Mutating a nanobody against a bacterial ankyrin repeat protein

The target was a bacterial ankyrin repeat domain-containing protein, or possibly one domain of it: MSAGDWKEFYRAADEGNFELVKLHISRGVNPNYQHPEIQMTALVTAIENGHSEIAVYLLENGARADLESYFHQRTPLQSALKKRDLRVLQALSARGVRPAWWKRLFL

The binder began as this 125-residue nanobody: QVQLQESGGGLVQPGGSLRLSCAASGFTSDILGVGWFRQAPGKEREFVAASSLIDGRTNYADSVKGRFTISTDNAKNTVYLQMNSLNSGDTAVYYCAARAFSDDDDDDDGDADYWGQGTQVTVSS

Predicted complex (target, then binder):
Amino acid sequence: MSAGDWKEFYRAADEGNFELVKLHISRGVNPNYQHPEIQMTALVTAIENGHSEIAVYLLENGARADLESYFHQRTPLQSALKKRDLRVLQALSARGVRPAWWKRLFL
Amino acid sequence: QVQLQESGGGLVQPGGSLRLSCAASGFTSDILGVGWFRQAPGKEREFVAASSLIDGRTNYADSVKGRFTISTDNAKNTVYLQMNSLNSGDTAVYYCAARAFSDDDDDDDGDADYWGQGTQVTVSS
């Protein structure tokens, strides 16, 4: 994988280009790789830009639900809470990633 | 803001059943979780039941497990507590509570954001 391939993948997630995201995933792009020059995850990038459908797709295709995006300084959960994105919150919860108040209430 | 209003409290005989309702109004799209708490005279308010609106998971205090069921009707913005096999230990004011989205990290979590006025449940002996 070249740096150009990863840059295009991150840009597709940022811009909401769902078909290009699918294409890169189908060609074996690791959704969890944070290239040193980019320092972003596609998952957090999609959430931060309001592309809930891309975020859910990434979670369904191997994106880690708990991996912090260094550029954003946020986990997927933190970003979904900030964006008030219930669809992404539901997908994260299905994978065991939930808000802290929820844990205290359900201990 | 969200307003919560409980109803359905009353006097019931031991072994009886009662269904509490909690109507939510205002900006309800921000609600992530709902629950029921109760407070008996001279005691601290205690947890009864909760439901996550994120994934529908529920939790119950040990004292009510198997007897109480929390449920929701999203079309009516209403939370229910079905209380069966009631005993004198269930006598209390029951409060509906809700947890909302926060712009902060989860570090400010711990308590519900909204509370109802309460409804009295009395189990006569």
């Amino acid at each position: 994988m070249s740096a150009g391939d990863w840059k295009e993948f991150y840009r597709a997630a940022d811009e909401g280009n769902f078909e290009l995201v699918k294409l890169h995933i189908s060609r074996g792009v690791n959704p969890n790789y944070q290239h040193p020059e980019i320092q972003m995850t596609a998952l957090v990038t999609a959430i931060e830009n309001g592309h809930s459908e891309i975020a859910v797709y990434l979670l369904e295709n191997g994106a880690r639900a708990d991996l912090e995006s260094y550029f954003h300084q946020r986990t997927p959960l933190q970003s979904a809470l900030k964006k008030r994105d219930l669809r992404v919150l539901q997908a994260l919860s299905a994978r065991g990633v939930r808000p802290a108040w929820w844990k205290r209430l359900f201990l | 803001q969200v307003q919560l209003q409980e109803s359905g409290g009353g006097l019931v005989q031991p072994g009886g059943s009662l269904r509490l309702s909690c109507a939510a109004s205002g900006f309800t799209s921000d609600i992530l979780g709902v629950g029921w708490f109760r407070q008996a005279p001279g005691k601290e308010r205690e947890f009864v039941a909760a439901s996550s609106l994120i994934d529908g998971r529920t939790n119950y205090a040990d004292s009510v497990k198997g007897r109480f069921t929390i449920s929701t009707d999203n079309a009516k913005n209403t939370v229910y507590l079905q209380m069966n096999s009631l005993n004198s230990g269930d006598t209390a004011v029951y409060y509906c509570a809700a947890r909302a989205f926060s712009d902060d990290d989860d570090d400010d979590d711990g308590d519900a954001d909204y509370w109802g006025q309460g409804t009295q449940v009395t189990v006569s002996s």

The site lay in the target's largely helical C-terminal region. It offered hydrophobic side chains in Leu81, Leu86 and Leu89 and, further along, in Trp101, Trp102, Leu105 and Phe106. Among them were the polar Gln90 and Ser93 and the positively charged Arg84, Arg98 and Arg104.

Residues are numbered sequentially along each chain, not by an antibody scheme, and CDR1, CDR2 and CDR3 are the nanobody's binding loops. A script chose the mutations, and each mutant was built on the running best and compared with it. All structures and binding effects here are model predictions, so experiments might tell a different story.

The first mutant combined S51G in CDR2 with A100S and D109T in CDR3. The starting nanobody could not be placed reliably on the target, so the old residues had no contacts to describe. Predicted affinity increased, and this mutant became the running best. It took up a defined position, with a backbone hydrogen bond between Thr109 and the target's Arg104, while Gly51 and Ser100 made no lasting contact. Those two may have influenced loop shape, but no single mutation can be credited.

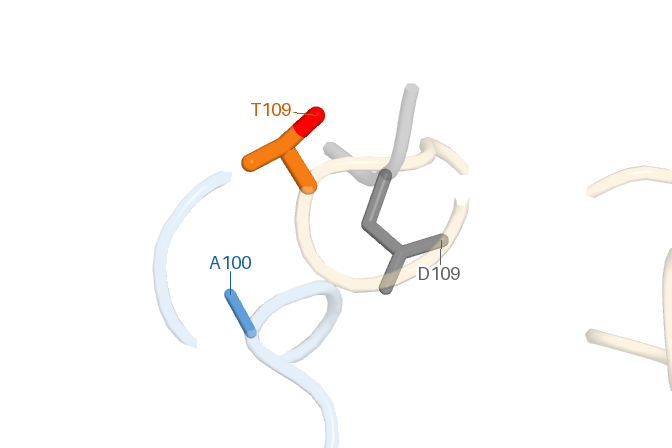
D109T near the target's Ala100, with the old binder laid onto the new pose, the old side chain in gray, the new one in orange and the target residue in blue. In every panel, a dashed line is a polar contact in that particular model; the text follows the consensus of the predictions, so the two can differ.

Next came I54L in CDR2. Ile54 rested against the target's Leu89, Gln90 and Pro99 and shared a backbone hydrogen bond with Gln90. The mutant was predicted to bind more weakly, and its placement became uncertain. Leucine matches isoleucine in size and greasiness but branches one carbon further out, so this spot probably depended on shape as well as hydrophobicity.

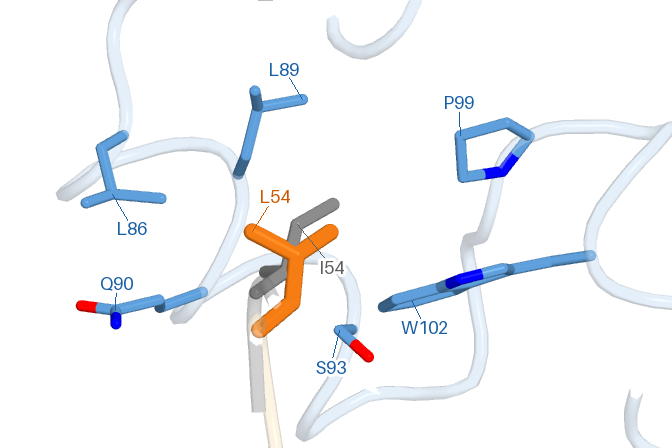
I54L among the target's Leu89, Gln90 and Pro99.

F101I changed a CDR3 phenylalanine that lay against the target's Leu81, Arg84 and Leu89. The predicted effect was negative, with no dependable binding position. A flat aromatic ring can cover leucines while lying alongside an arginine, and the smaller, branched isoleucine likely could not span that surface.

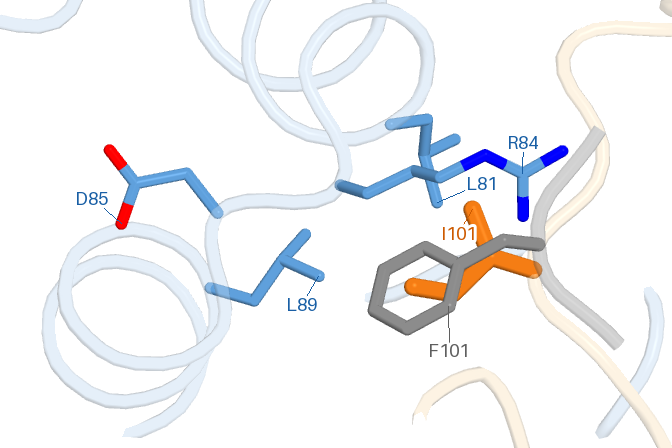
F101I with the target's Leu81, Arg84, Asp85 and Leu89.

S52L in CDR2 was tried together with R99G and D111V in CDR3. Ser52 had no consistent partner, Arg99 leaned on the target's Trp101, and Asp111 grazed the target's Arg104. Predicted affinity decreased sharply, and the complex lost its defined arrangement. Glycine removed the side chain that had met Trp101, and leucine added bulk to CDR2, but neither effect could be separated from the other or from D111V.

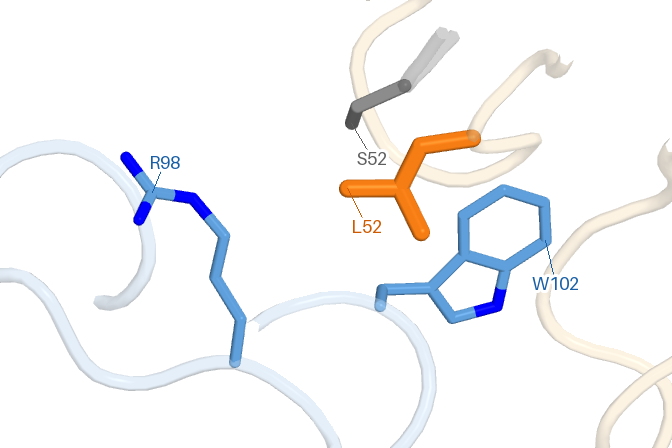
S52L beside the target's Arg98 and Trp102.

Another mutant altered all three loops through L32I, G51T and F101M. Leu32 brushed the target's Leu81 and Leu89, the same leucines that the binder's Phe101 covered, while Gly51 had no regular contact. This combination was predicted to bind more weakly and could not be positioned with confidence. A flexible methionine may have been a poor substitute for the ring, although the two new beta-branched residues could also have strained their loops.

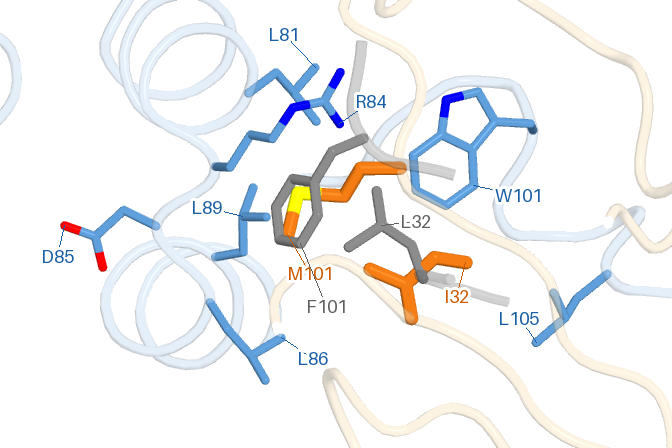
F101M and L32I with target residues including Leu81, Arg84, Leu89 and Trp101.

D30Y, R57N and D108P each removed a charge. Asp30 in CDR1 formed a salt bridge with the target's Arg84, and Arg57 in CDR2 sat against the target's like-charged Arg98. Asp108 in CDR3 skimmed the target's Leu77, Leu81 and Pro99 through Trp101. Together they decreased predicted affinity and left no reliable pose. Any relief from arginine repulsion was perhaps outweighed by the lost salt bridge or by proline's restriction of the backbone.

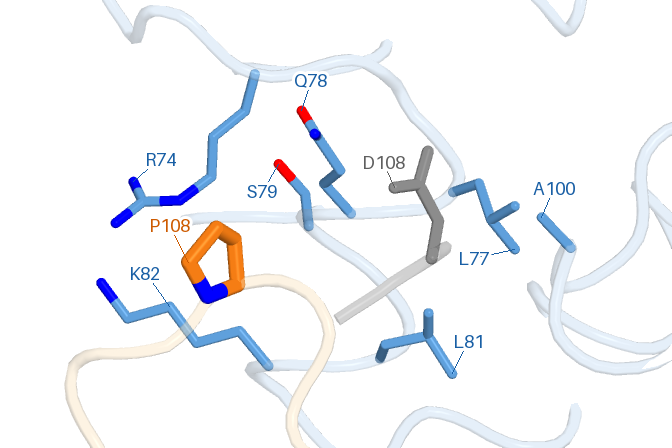
D108P, with the mutant laid onto the earlier design's pose, near target residues including Leu77, Leu81 and Ala100.

G51S, which restored the original serine, came with F101N and D103S in CDR3. Gly51 had no steady partner, Phe101 occupied its patch of target leucines and arginine, and Asp103 just reached the target's Lys82. The predicted effect was negative, and the binding position was unresolved. Small, polar asparagine seems ill suited to covering leucines, which would agree with the other replacements of Phe101, though the accompanying mutations may have contributed.

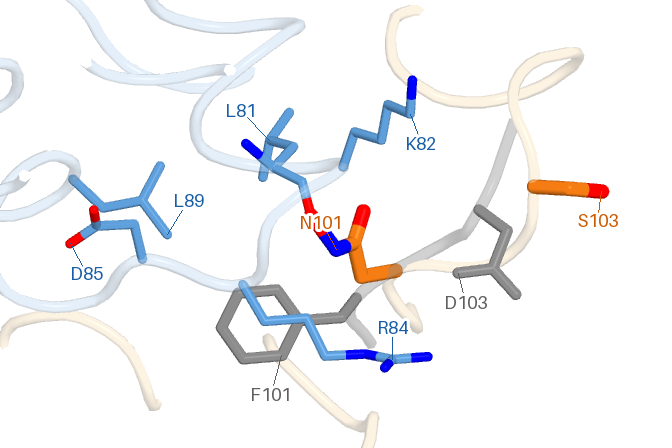
F101N and D103S near the target's Leu81, Lys82, Arg84 and Leu89.

D55T was a single mutation in CDR2. Asp55 touched and hydrogen-bonded to the target's Ser93 and formed a salt bridge with its Arg98. A large decrease in predicted affinity followed, with no trustworthy placement. Threonine can form hydrogen bonds but has no charge, so a well-positioned carboxylate probably mattered here, especially with the binder's own Arg57 close to the same target arginine.

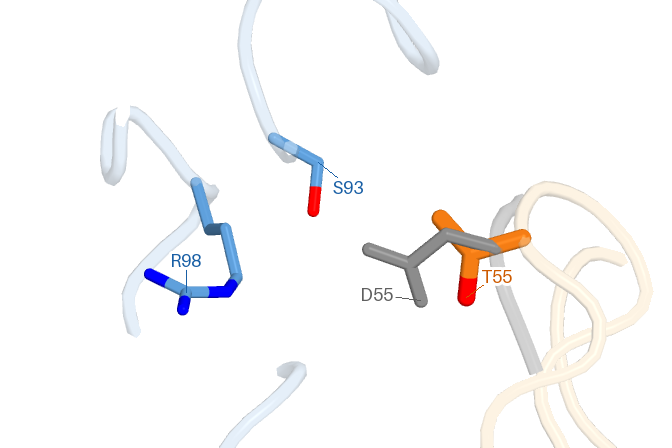
D55T with the target's Ser93 and Arg98.

The same aspartate was changed by D55E, alongside G35I in CDR1 and D111Q in CDR3. Gly35 and Asp111 made only glancing contact, with the target's Trp101 and Arg104 respectively. The mutant was predicted to bind more weakly and found no clear position. Glutamate kept the charge but may have carried it too far out to suit the target's Ser93 and Arg98. Equally, isoleucine may not have fitted where glycine had been.

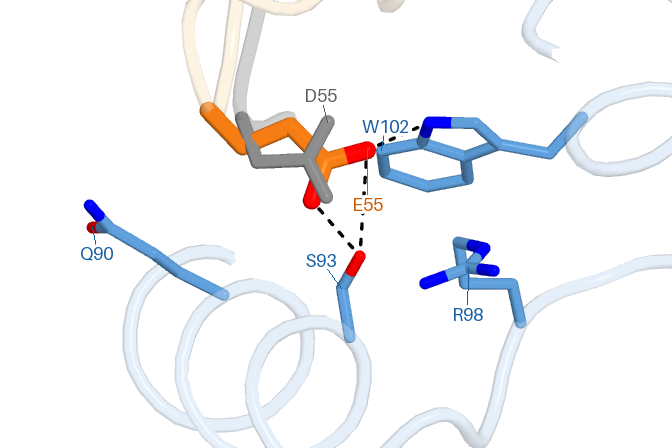
D55E among the target's Gln90, Ser93, Arg98 and Trp102.

D108Y put an aromatic ring in place of the CDR3 aspartate that hovered by the target's Leu77, Leu81 and Pro99 through Trp101. Predicted affinity was essentially unchanged, and the mutation was not kept. Tyr108 settled against the target's Leu81 and made a backbone-to-backbone hydrogen bond with its Trp101. The contacts do not explain why these additions brought no benefit.

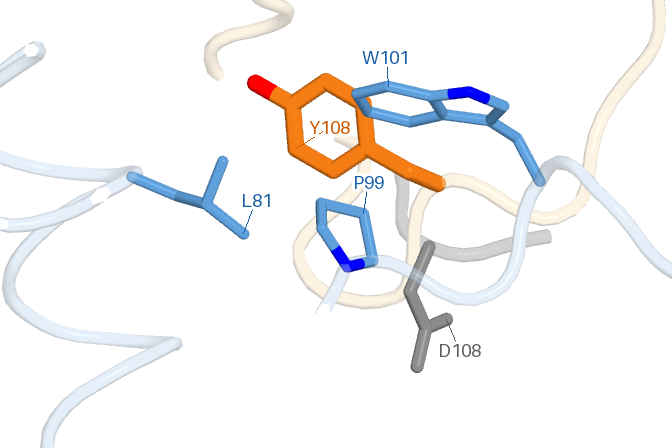
D108Y near the target's Leu81, Pro99 and Trp101, with the old binder laid onto the new pose.

G35H, I54T and D108R were then tried as a set. Gly35 and Asp108 had only faint contacts, both including the target's Trp101, whereas Ile54 was seated on the target's Leu89, Gln90 and Pro99. The predicted effect was strongly negative, and no convincing complex emerged. Threonine keeps isoleucine's branching but is shorter and polar, so it plausibly filled that spot poorly. Histidine's bulk and an extra arginine facing a basic site were other possible costs.

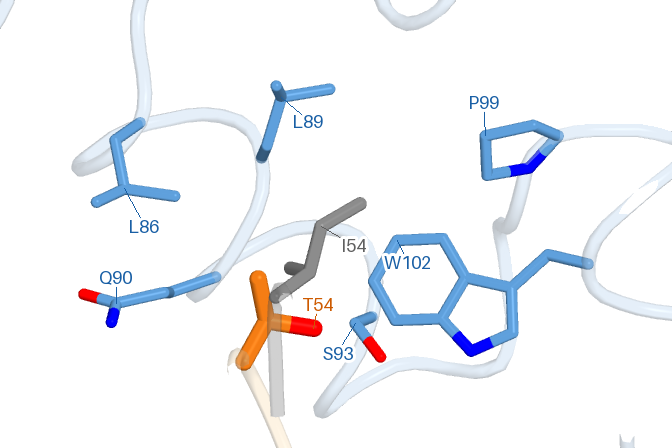
I54T with target residues including Leu89, Gln90 and Pro99.

S102R lengthened a CDR3 residue that lightly touched the target's Leu81. The predicted effect was neutral, so the running best stayed as it was. The new arginine made the same marginal contact, and elsewhere the binder's Asp108 gained a backbone hydrogen bond to the target's Arg104. The side chain probably pointed mostly into solvent, where size and charge matter less.

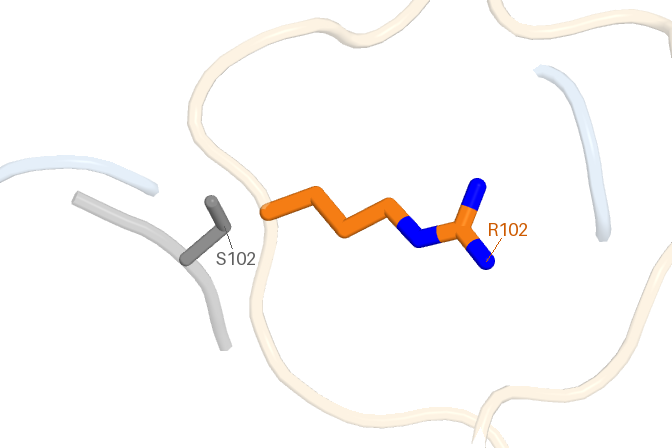
S102R, with no target residue near enough to be drawn.

G33A added a methyl group in CDR1, where Gly33 only just met the target's Trp101 and Trp102. This mutant was predicted to bind much more tightly and became the running best. Ala33 nestled against the target's Trp101 and Phe106. The binder's Leu32 now pressed on the target's Leu89, while the target's Trp102 gained a hydrogen bond with the binder's Ser52 and contact with its Asp55.

Some interactions were lost: framework residue Phe47 came off the target's Leu105, and the binder's Ile54 and Asp55 gave up their hydrogen bonds to Gln90 and Ser93. The methyl likely filled a gap beside the aromatic rings, and it may also have steadied the loop, since alanine is less flexible than glycine.

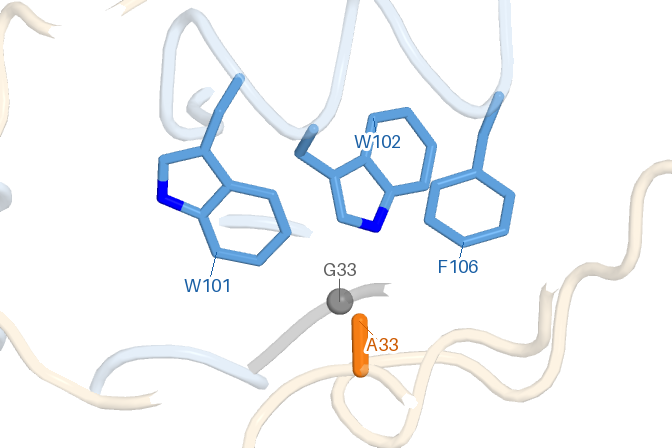
G33A with the target's Trp101, Trp102 and Phe106.

On that background, R99W replaced the CDR3 arginine that leaned on the target's Trp101. Predicted affinity increased greatly, and the mutation was carried forward. Trp99 kept that contact and also reached the target's Leu105, while the binder's Ile54 recovered its backbone hydrogen bond to Gln90. A broad indole ring presumably covered this hydrophobic surface better than arginine did, without the cost of partly burying a charge.

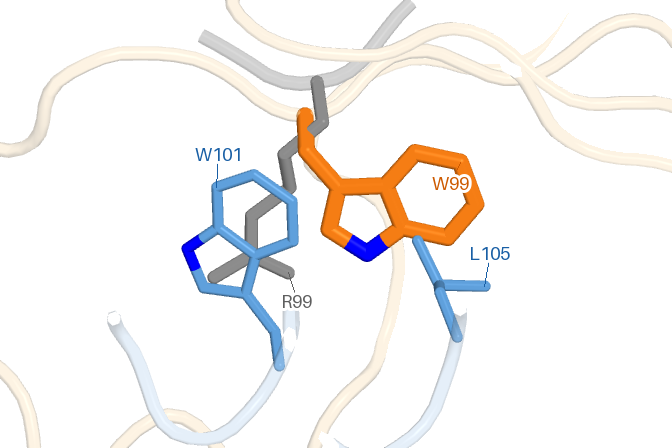
R99W beside the target's Trp101 and Leu105.

S52L was then tried alone. By now Ser52 hydrogen-bonded to the target's Trp102 and lay against both that ring and Phe106. The mutant was predicted to bind far more weakly. Leu52 touched the target's Trp101, Trp102 and Phe106, and the binder's Ile54 also reached Trp102. However, the binder's Arg57 came away from Trp102 and Phe106, and its Leu32 left the target's Leu89. Leucine probably acted as a wedge, sacrificing serine's hydrogen bond and displacing other residues to make its own contacts.

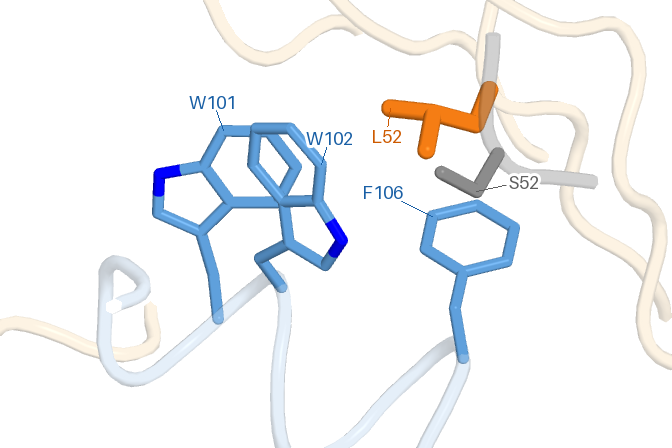
S52L with the target's Trp101, Trp102 and Phe106.

D30G, I54W and D105E changed one residue in each loop. Asp30 held the salt bridge to the target's Arg84, Ile54 sat on the target's Leu89 and Gln90, and Asp105 brushed the target's Arg74, Gln78 and Lys82. Predicted affinity decreased steeply. Trp54 kept the backbone hydrogen bond and spread over the target's Gln90, Ser93, Pro99, Trp101 and Trp102, but left Leu89. Glu105 met the target's Gln78 and Leu81, hydrogen-bonding to the former, while Gly30 held no lasting contact. The binder's Leu32 and Phe101 also lost their contacts with the target's Leu89 and Asp85, respectively. The missing salt bridge, an oversized tryptophan or both may have outweighed the new interactions.

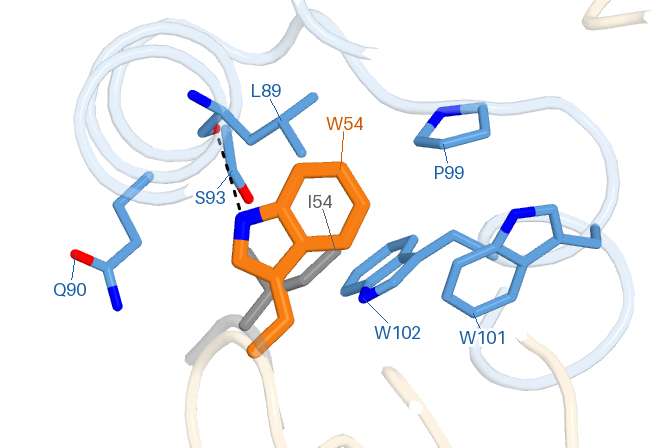
I54W among the target's Leu89, Gln90, Ser93, Pro99, Trp101 and Trp102.

The best design overall carried G33A, S51G, R99W, A100S and D109T. It had a confidently modelled interface and was predicted to bind far more tightly than the start. Its sequence was: QVQLQESGGGLVQPGGSLRLSCAASGFTSDILAVGWFRQAPGKEREFVAAGSLIDGRTNYADSVKGRFTISTDNAKNTVYLQMNSLNSGDTAVYYCAAWSFSDDDDDDTGDADYWGQGTQVTVSS

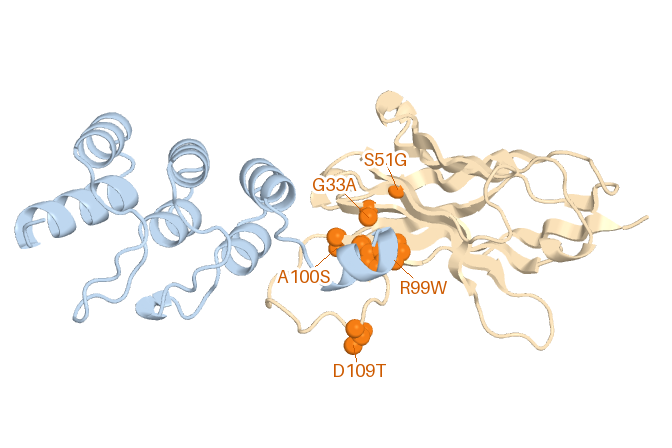
The whole final complex, with the target in pale blue, the binder in pale orange and the side chains that differ from the start as orange spheres.

The predictions favored a binder that fitted closely around the target's Trp101, Trp102, Leu105 and Phe106. That meant alanine at binder position 33, tryptophan at 99 and a small, hydrogen-bonding serine at 52, supported by the binder's Phe47, Ala50, Arg57 and Asn59. Around the target's Leu89, they favored phenylalanine at binder position 101 and isoleucine at 54, with the binder's Leu32 also in contact.

Among the polar contacts, the binder's Asp30 and Asp103 paired with the target's Arg84, and its Asp108 and Thr109 made backbone hydrogen bonds to the target's Arg104. Aspartate was also preferred at binder position 55 when tested, although it was not among the final contacts. Binder positions 102 and 108 tolerated arginine and tyrosine, respectively, without predicted gain. The changes to avoid, by these predictions, were adding bulk at 52, reshaping 54, removing the acid at 55 and giving up the ring at 101.